User: What surface does this minibinder cover on its target, a DUF2383 domain-containing protein from Pirellulaceae?

Target sequence: MSLETKTKLTAETLSIVQELVKINVDSRDTFLELADVTGNASVAIMFRELAGERNRNVAELESLMNFNREKPDESASVAATYHRILIGLRSALGAGTATMLNEAESAEQKIQDKYEEVLKREPGSAVSDILHRQYGAVRAAHERVRAIRDAHRRAS

Starting binder: SLSESELEELIFSLVEEFQELKARREEAARRGEDGDEEEEIRRALERIYERMERLVEELEEAEAARNQ

In silico complex, binder last:
Amino acid sequence: MSLETKTKLTAETLSIVQELVKINVDSRDTFLELADVTGNASVAIMFRELAGERNRNVAELESLMNFNREKPDESASVAATYHRILIGLRSALGAGTATMLNEAESAEQKIQDKYEEVLKREPGSAVSDILHRQYGAVRAAHERVRAIRDAHRRAS
Amino acid sequence: SLSESELEELIFSLVEEFQELKARREEAARRGEDGDEEEEIRRALERIYERMERLVEELEEAEAARNQ
């Protein structure tokens, strides 16, 4: 019988939830920037859809923190903020859709790695079902981005 | 070796230079395009990008090391 419930999370589990809030916020904001600078309409729509998925992850994770009387911290990591500015710089230098798909794939690998890391660190937490579902969606998004990037490379 | 705060200051300075170059490119476009000025601005933007990329990578490494 678990001593942990979704409204009585351990400090270790709350730390994990907070880490995931931050990386989902970073991922959401990255997809929004990519959507803004990408000239290919269908790719930009995909980026906005994926931003929406990350925003839903944020809302779910923040609910868990709020039920545990913890205030979520959505502040961007300093590095993530500057990576988004680098995306803008590459666009200003004439980078096209292929480059933006590469940026998206790299960002998806990063959040996928983070989910894998936290699930190894706390495999049996009271929120494991939620984290595995979010991880599955992140993996699916990464595969979708990679497939579209590869298809775009073949057409070029 | 640079601290995280020092890296952030350098990156911020480069962001300011980027914004200045964007404004300069817009101004040049309003006057009518000059191929030499556009190429000068493009090379300056490439230098800023290269410097920022390295500094951001260093910052990511420093953040990762701190969080271990």
């Amino acid at each position: 019988m678990s001593l942990e419930t979704k409204t009585k999370l351990t400090a270790e589990t709350l730390s994990i939830v907070q880490e995931l809030v931050k990386i989902n916020v970073d991922s959401r904001d990255t997809f929004l920037e990519l959507a803004d600078v990408t000239g290919n309409a269908s790719v930009a729509i995909m980026f906005r859809e994926l931003a929406g998925e990350r925003n839903r992850n944020v809302a779910e994770l923040e609910s868990l923190m709020n039920f545990n009387r913890e205030k979520p911290d959505e502040s961007a990591s300093v590095a993530a903020t500057y990576h988004r500015i680098l995306i803008g710089l590459r666009s200003a230098l004439g980078a096209g859709t292929a480059t933006m798909l590469n940026e998206a794939e790299s960002a998806e690998q990063k959040i996928q790695d983070k989910y894998e890391e936290v699930l190894k660190r706390e495999p049996g937490s009271a929120v494991s079902d939620i984290l595995h579902r979010q991880y599955g969606a992140v993996r699916a998004a990464h595969e979708r981005v990679r497939a579209i990037r590869d298809a775009h490379r073949r057409a070029s | 070796s640079l601290s995280e705060s020092e890296l952030e200051e350098l990156i911020f300075s480069l962001v300011e230079e980027f914004q200045e170059l964007k404004a300069r490119r817009e101004e040049a476009a309003r006057r009518g395009e000059d191929g030499d000025e556009e190429e000068e601005i493009r090379r300056a933007l490439e230098r800023i990008y290269e410097r920022m990329e390295r500094l951001v990578e260093e910052l990511e490494e420093a953040e990762a090391a701190r969080n271990q």

Expert: Its two helices cover a largely hydrophobic helical stretch from target V78 to L93, and also reach K110. Residues named here from V78 upward are the target's, and lower numbers are the binder's. All structures and binding effects are computational predictions, not experimental measurements. Each mutant is compared with the baseline, the best design so far.

User: Binder L45, in helix 2, packs against target L93. Is predicted binding preserved, improved or reduced following L45N?

Expert: Reduced. The binder can no longer be placed reliably. A small polar amide is probably a poor partner for the hydrophobic L93.

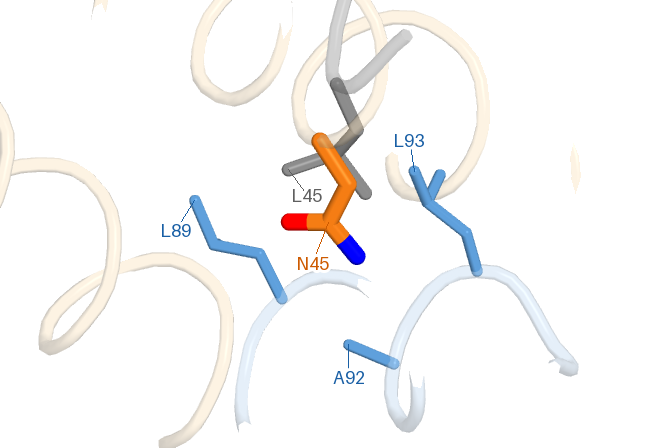
L45N near target L89, A92 and L93, with the old side chain gray, the new one orange and target residues blue. Only one of the repeated predictions is pictured each time, with dashes for its possible hydrogen bonds; the text goes by what most predictions agree on, which may be fewer bonds.

User: L59, in helix 2, rests on target V78 and Y82. Is modelled binding worse or better with L59M?

Expert: Neither. M59 keeps only V78 and the E60 salt bridge to K110 disappears, while F18 gains I85 and G88. Another flexible hydrophobic residue seems acceptable here.

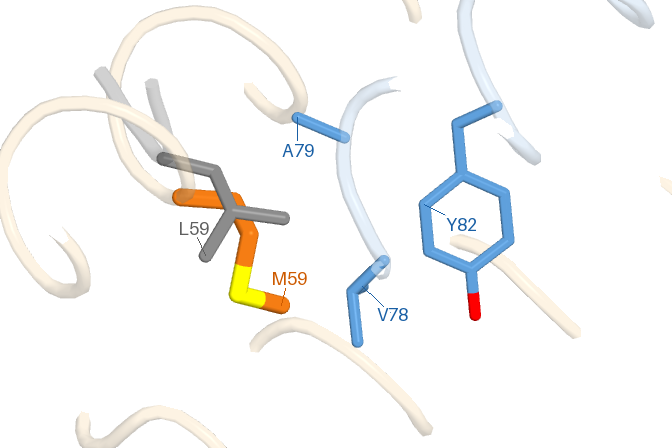
L59M with target V78, A79 and Y82.

User: F18, in helix 1, contacts target L89 and A92. Is predicted binding lower or higher after F18W?

Expert: Essentially the same. The larger ring lies against I85, G88 and L89, while V56 and E60 lose contacts with H83. Gains and losses may cancel.

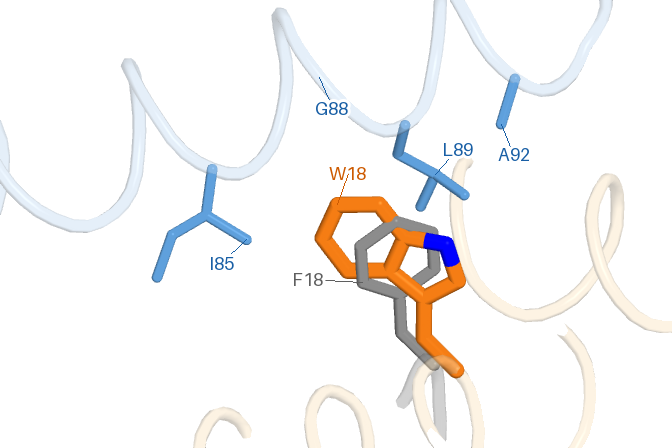
F18W beside target I85, G88, L89 and A92.

User: V56, in helix 2, sits against target Y82, H83 and L86. What does F18H/V56N, which also replaces the ring on L89 and A92, do to expected affinity?

Expert: It reduces it, and no dependable pose emerges. Both substitutions put polar groups into hydrophobic packing, so either or both could be responsible.

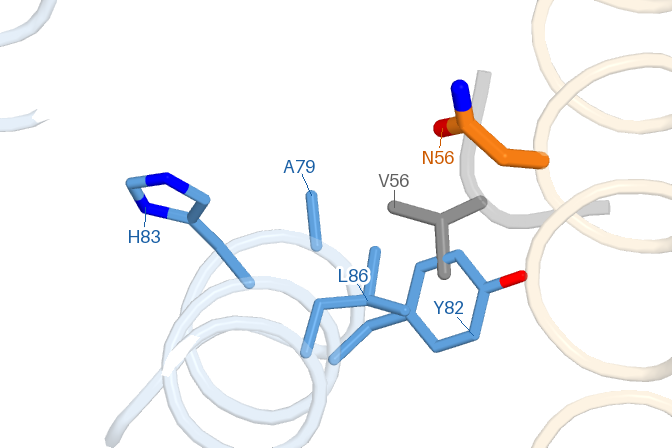
V56N with target A79, Y82, H83 and L86.

User: R42, in helix 2, only grazes target L93. In predicted binding, is R42K an improvement or a regression?

Expert: Neither; it performs on par. Lysine keeps the charge and the glancing contact. The M52 contact with L89 and the E60 salt bridge drop out at no evident cost.

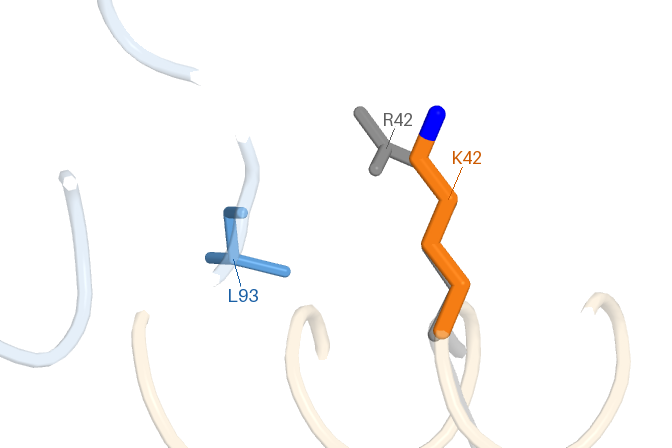
R42K next to target L93.

User: F12, in helix 1, brushes target Y82. How does F12Y fare against the baseline in the predictions?

Expert: About equally. Y12 holds no lasting target contact, F18 leaves A92 and M52 leaves L89. Neither ring at position 12 appears to contribute much.

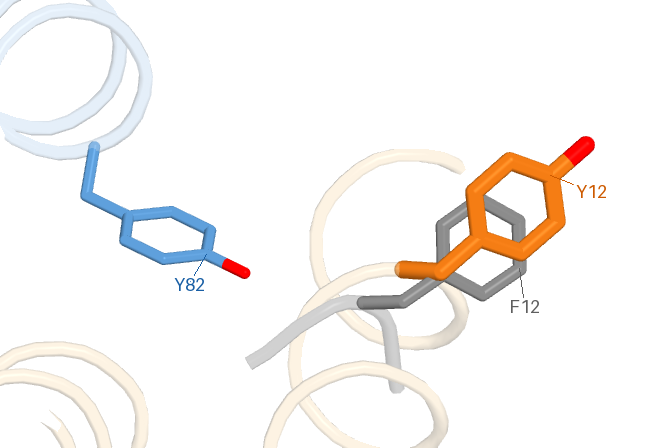
F12Y next to target Y82.

User: E60, in helix 2, touches target A79, hydrogen-bonds to H83 and forms a salt bridge with K110. Does E60M preserve, improve or reduce computed binding?

Expert: It preserves it. M60 packs against A79 and K110, and E53 gains a salt bridge to R90, though E63 loses its hydrogen bond to the A79 backbone. The glutamate's polar bonds look replaceable.

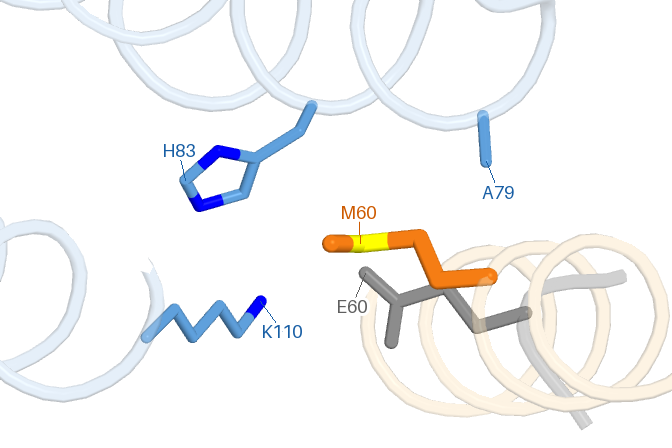
E60M among target A79, H83 and K110.

User: S3, in a loop, has no persistent target contact. Is predicted binding worse or better with S3T?

Expert: Unchanged. T3 also stays off the target, which probably explains it. A salt bridge between E53 and R90 appears without evident benefit.

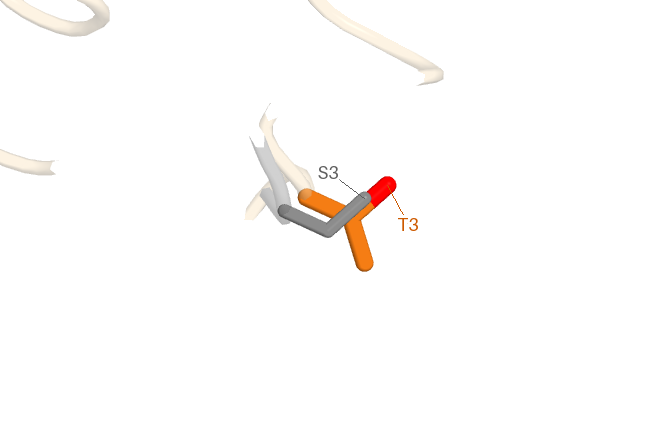
S3T, with no target residue close enough to draw.

User: E9, in helix 1, also lacks a steady contact. Is modelled binding lower or higher after E9R?

Expert: Essentially the same. R9 stays clear too, so its charge seems unimportant, although F18 loses A92 and E60 loses its bond to H83.

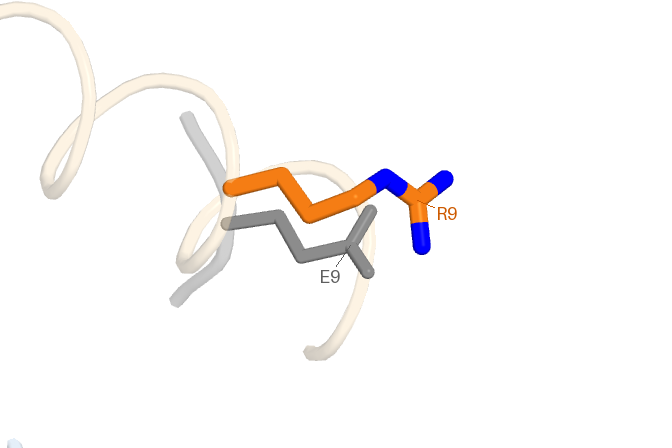
E9R, with no target residue near enough to show.

User: Back to L45, which leans on target L93. What does L45V do to predicted affinity?

Expert: It reduces it, leaving the binder's placement uncertain. Hydrophobicity alone seems insufficient: valine is shorter than leucine, and its branching near the backbone suits a helix less well.

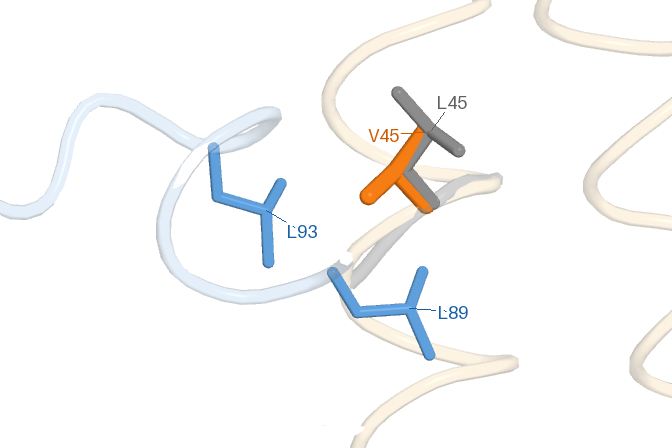
L45V laid onto the earlier design's pose, with target L89 and L93.

User: R42 skims target L93, and V56 meets Y82, H83 and L86. Is R42F/V56E a predicted improvement or regression?

Expert: A regression, with no trustworthy pose. Burying a charge at position 56 is a plausible cause, in keeping with the mutant carrying V56N, but neither substitution is tested alone.

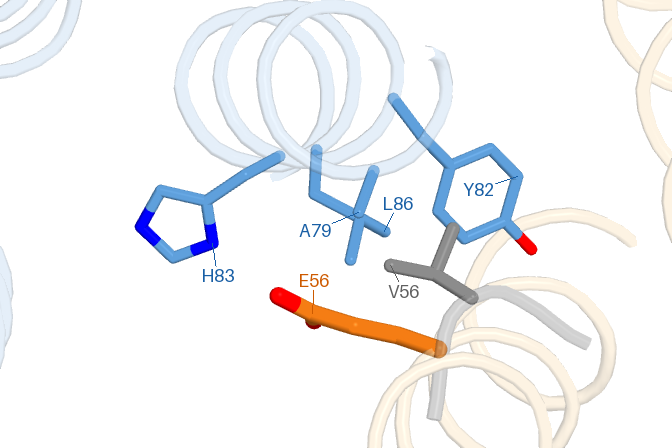
V56E with target A79, Y82, H83 and L86.

User: E53, in helix 2, has only a faint contact with target L86. How does E53S fare in the predictions?

Expert: It fares better and becomes the baseline. S53 still just brushes L86, F18 gains I85, and M52 loses L89. These contacts do not clearly explain the gain, though removing a charge beside a leucine might help.

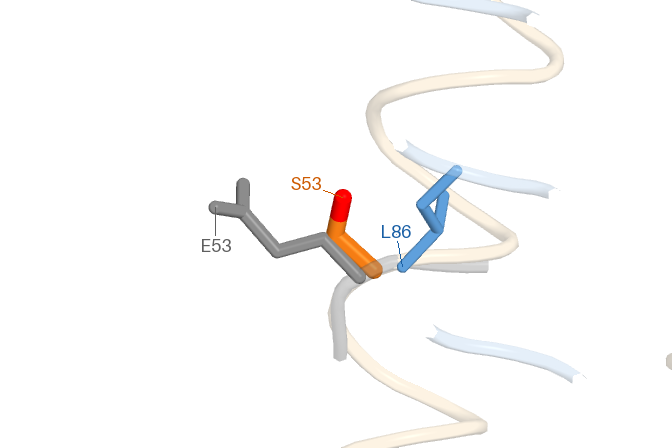
E53S beside target L86.

User: In this baseline, F12 has no steady target contact. Is predicted binding preserved, improved or reduced following F12D?

Expert: Greatly improved, and F12D joins E53S in the baseline. D12 hydrogen-bonds to target Y82, and L59 gains A79. A short carboxylate can accept a bond from the tyrosine hydroxyl, which probably explains why it helps where the aromatic rings do little.

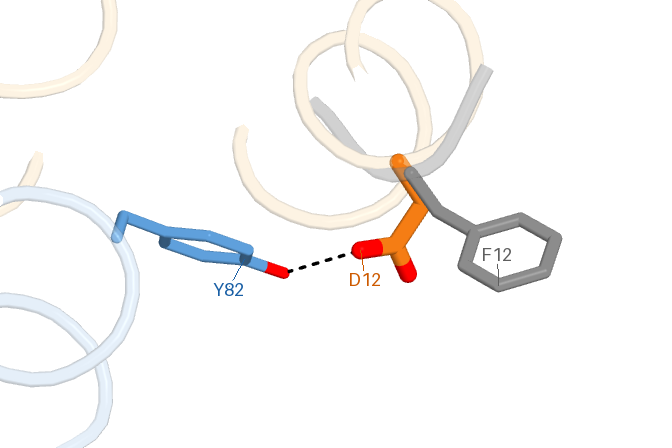
F12D beside target Y82.

User: L45 now packs against target L89 and L93, while S53 grazes L86. Is modelled binding worse or better with L45I/S53W?

Expert: Worse. I45 shifts to A92 and L93, and W53 only skims L86 and R90. I48 picks up L89, but F18 loses I85 and L59 loses A79. Altered branching, added bulk or both could be at fault.

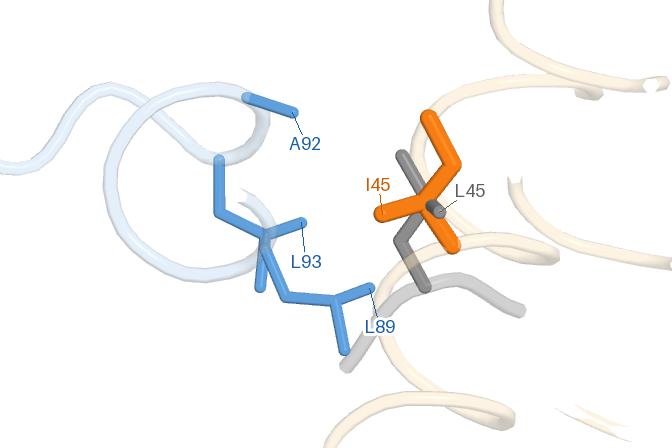
L45I with target L89, A92 and L93.

User: S5, early in helix 1, holds no contact with the target. Is expected binding lower or higher after S5E?

Expert: Essentially the same, probably because E5 stays off the target too. L59 and E63 lose their contacts with A79 without a clear penalty.

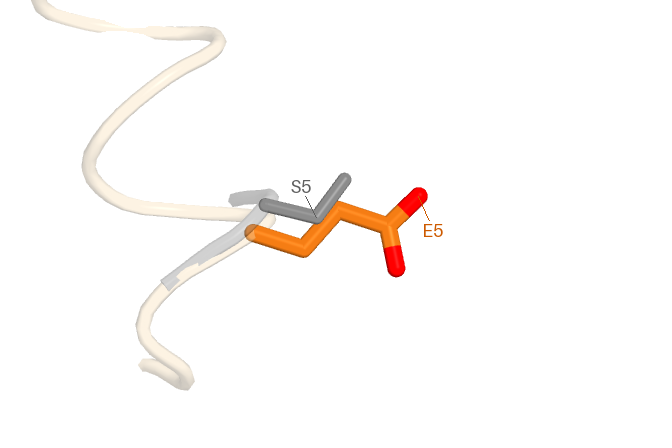
S5E, with no target residue within drawing range.

User: What does L45W, replacing the leucine on target L89 and L93, do to predicted affinity?

Expert: It reduces it. W45 keeps only L93. F18 gains L93, M52 gains L89 and E63 bonds to the V78 backbone, but V15 and F18 leave I85, and R25 loses its hydrogen bond to the A92 backbone. Smaller and larger replacements both falter, suggesting that leucine's particular shape matters.

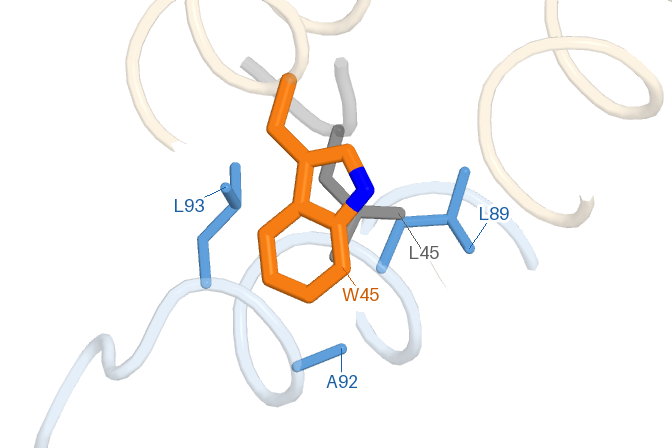
L45W with target L89, A92 and L93.

User: R42 barely reaches target L93, and M52, in helix 2, lies against Y82, I85 and L86. Is R42Q/M52I an improvement or a regression in computed binding?

Expert: An improvement, and both substitutions enter the baseline. Q42 hydrogen-bonds to the L93 backbone, while I52 keeps only L86. E8 gains a backbone hydrogen bond with Y82, F18 trades I85 for L93, and K22 meets A92, although L45 loses L89 and L93. The new bonds may anchor the patch's edges, but the credit cannot be divided between the substitutions.

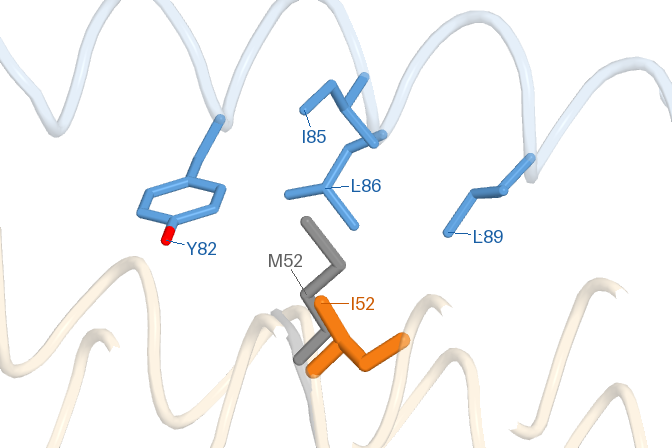
M52I among target Y82, I85, L86 and L89.

User: In helix 1, Q19 brushes target L89 and K22 rests on A92. How does Q19K/K22I fare in the predictions?

Expert: About equally, so the baseline stands. K19 has no lasting contact, I22 only grazes A92, and E46 leaves L93. These peripheral contacts seem to matter little.

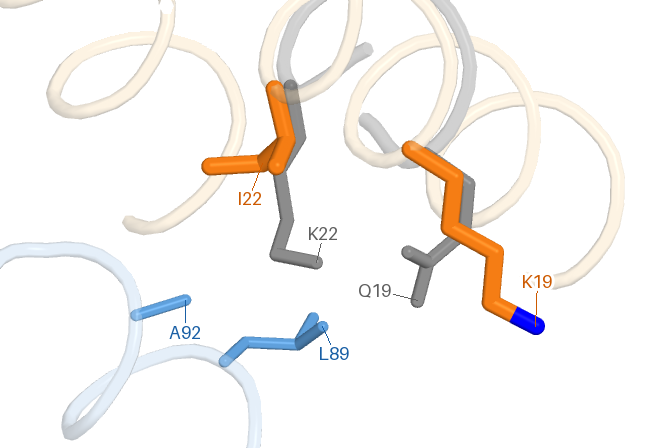
K22I and Q19K near target L89 and A92.

User: Which design is best overall?

Expert: The one carrying F12D/R42Q/M52I/E53S. It is predicted to bind far better than the starting design, with a confidently modelled interface.

Final binder: SLSESELEELIDSLVEEFQELKARREEAARRGEDGDEEEEIQRALERIYERISRLVEELEEAEAARNQ

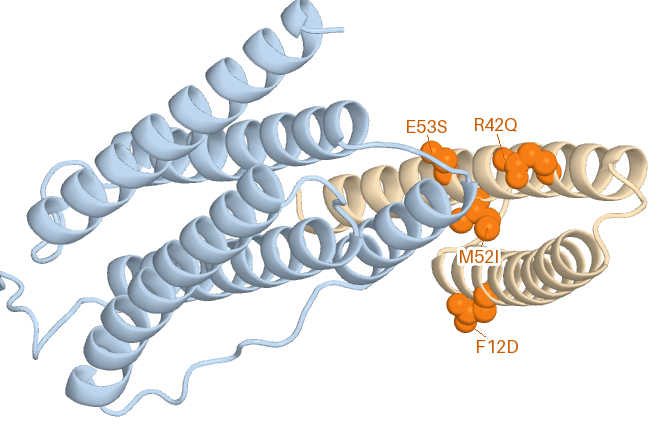
The final complex, with the target pale blue, the binder pale orange and side chains that differ from the start as orange spheres.

User: What does this target want from a binder?

Expert: The predictions favor a hydrophobic center with polar anchors around it. Aromatic F18 and Y49 cover the target's L89 and L93, with Y49 also reaching L86 and R90. Aliphatic I11, V15, I52, V56 and L59 cover V78, Y82, I85 and L86. Several of these are never varied, so their importance is inferred from contacts.

At the edges, the clearest predicted gain comes from aspartate at 12, bonding to target Y82. Small, neutral serine is favored over glutamate at 53, and glutamine at 42 together with isoleucine at 52. R25, Q42 and E63 bond to the target backbone, and E60 to H83. Position 18 tolerates tryptophan, 59 and 60 tolerate methionine, and 3, 5 and 9 seem indifferent to the substitutions tried.

The predictions argue against replacing L45, even though its direct contacts fade in the final model. They also argue against polar or charged residues at 56, histidine at 18, phenylalanine at 42 and tryptophan at 53, though that evidence comes only from paired substitutions.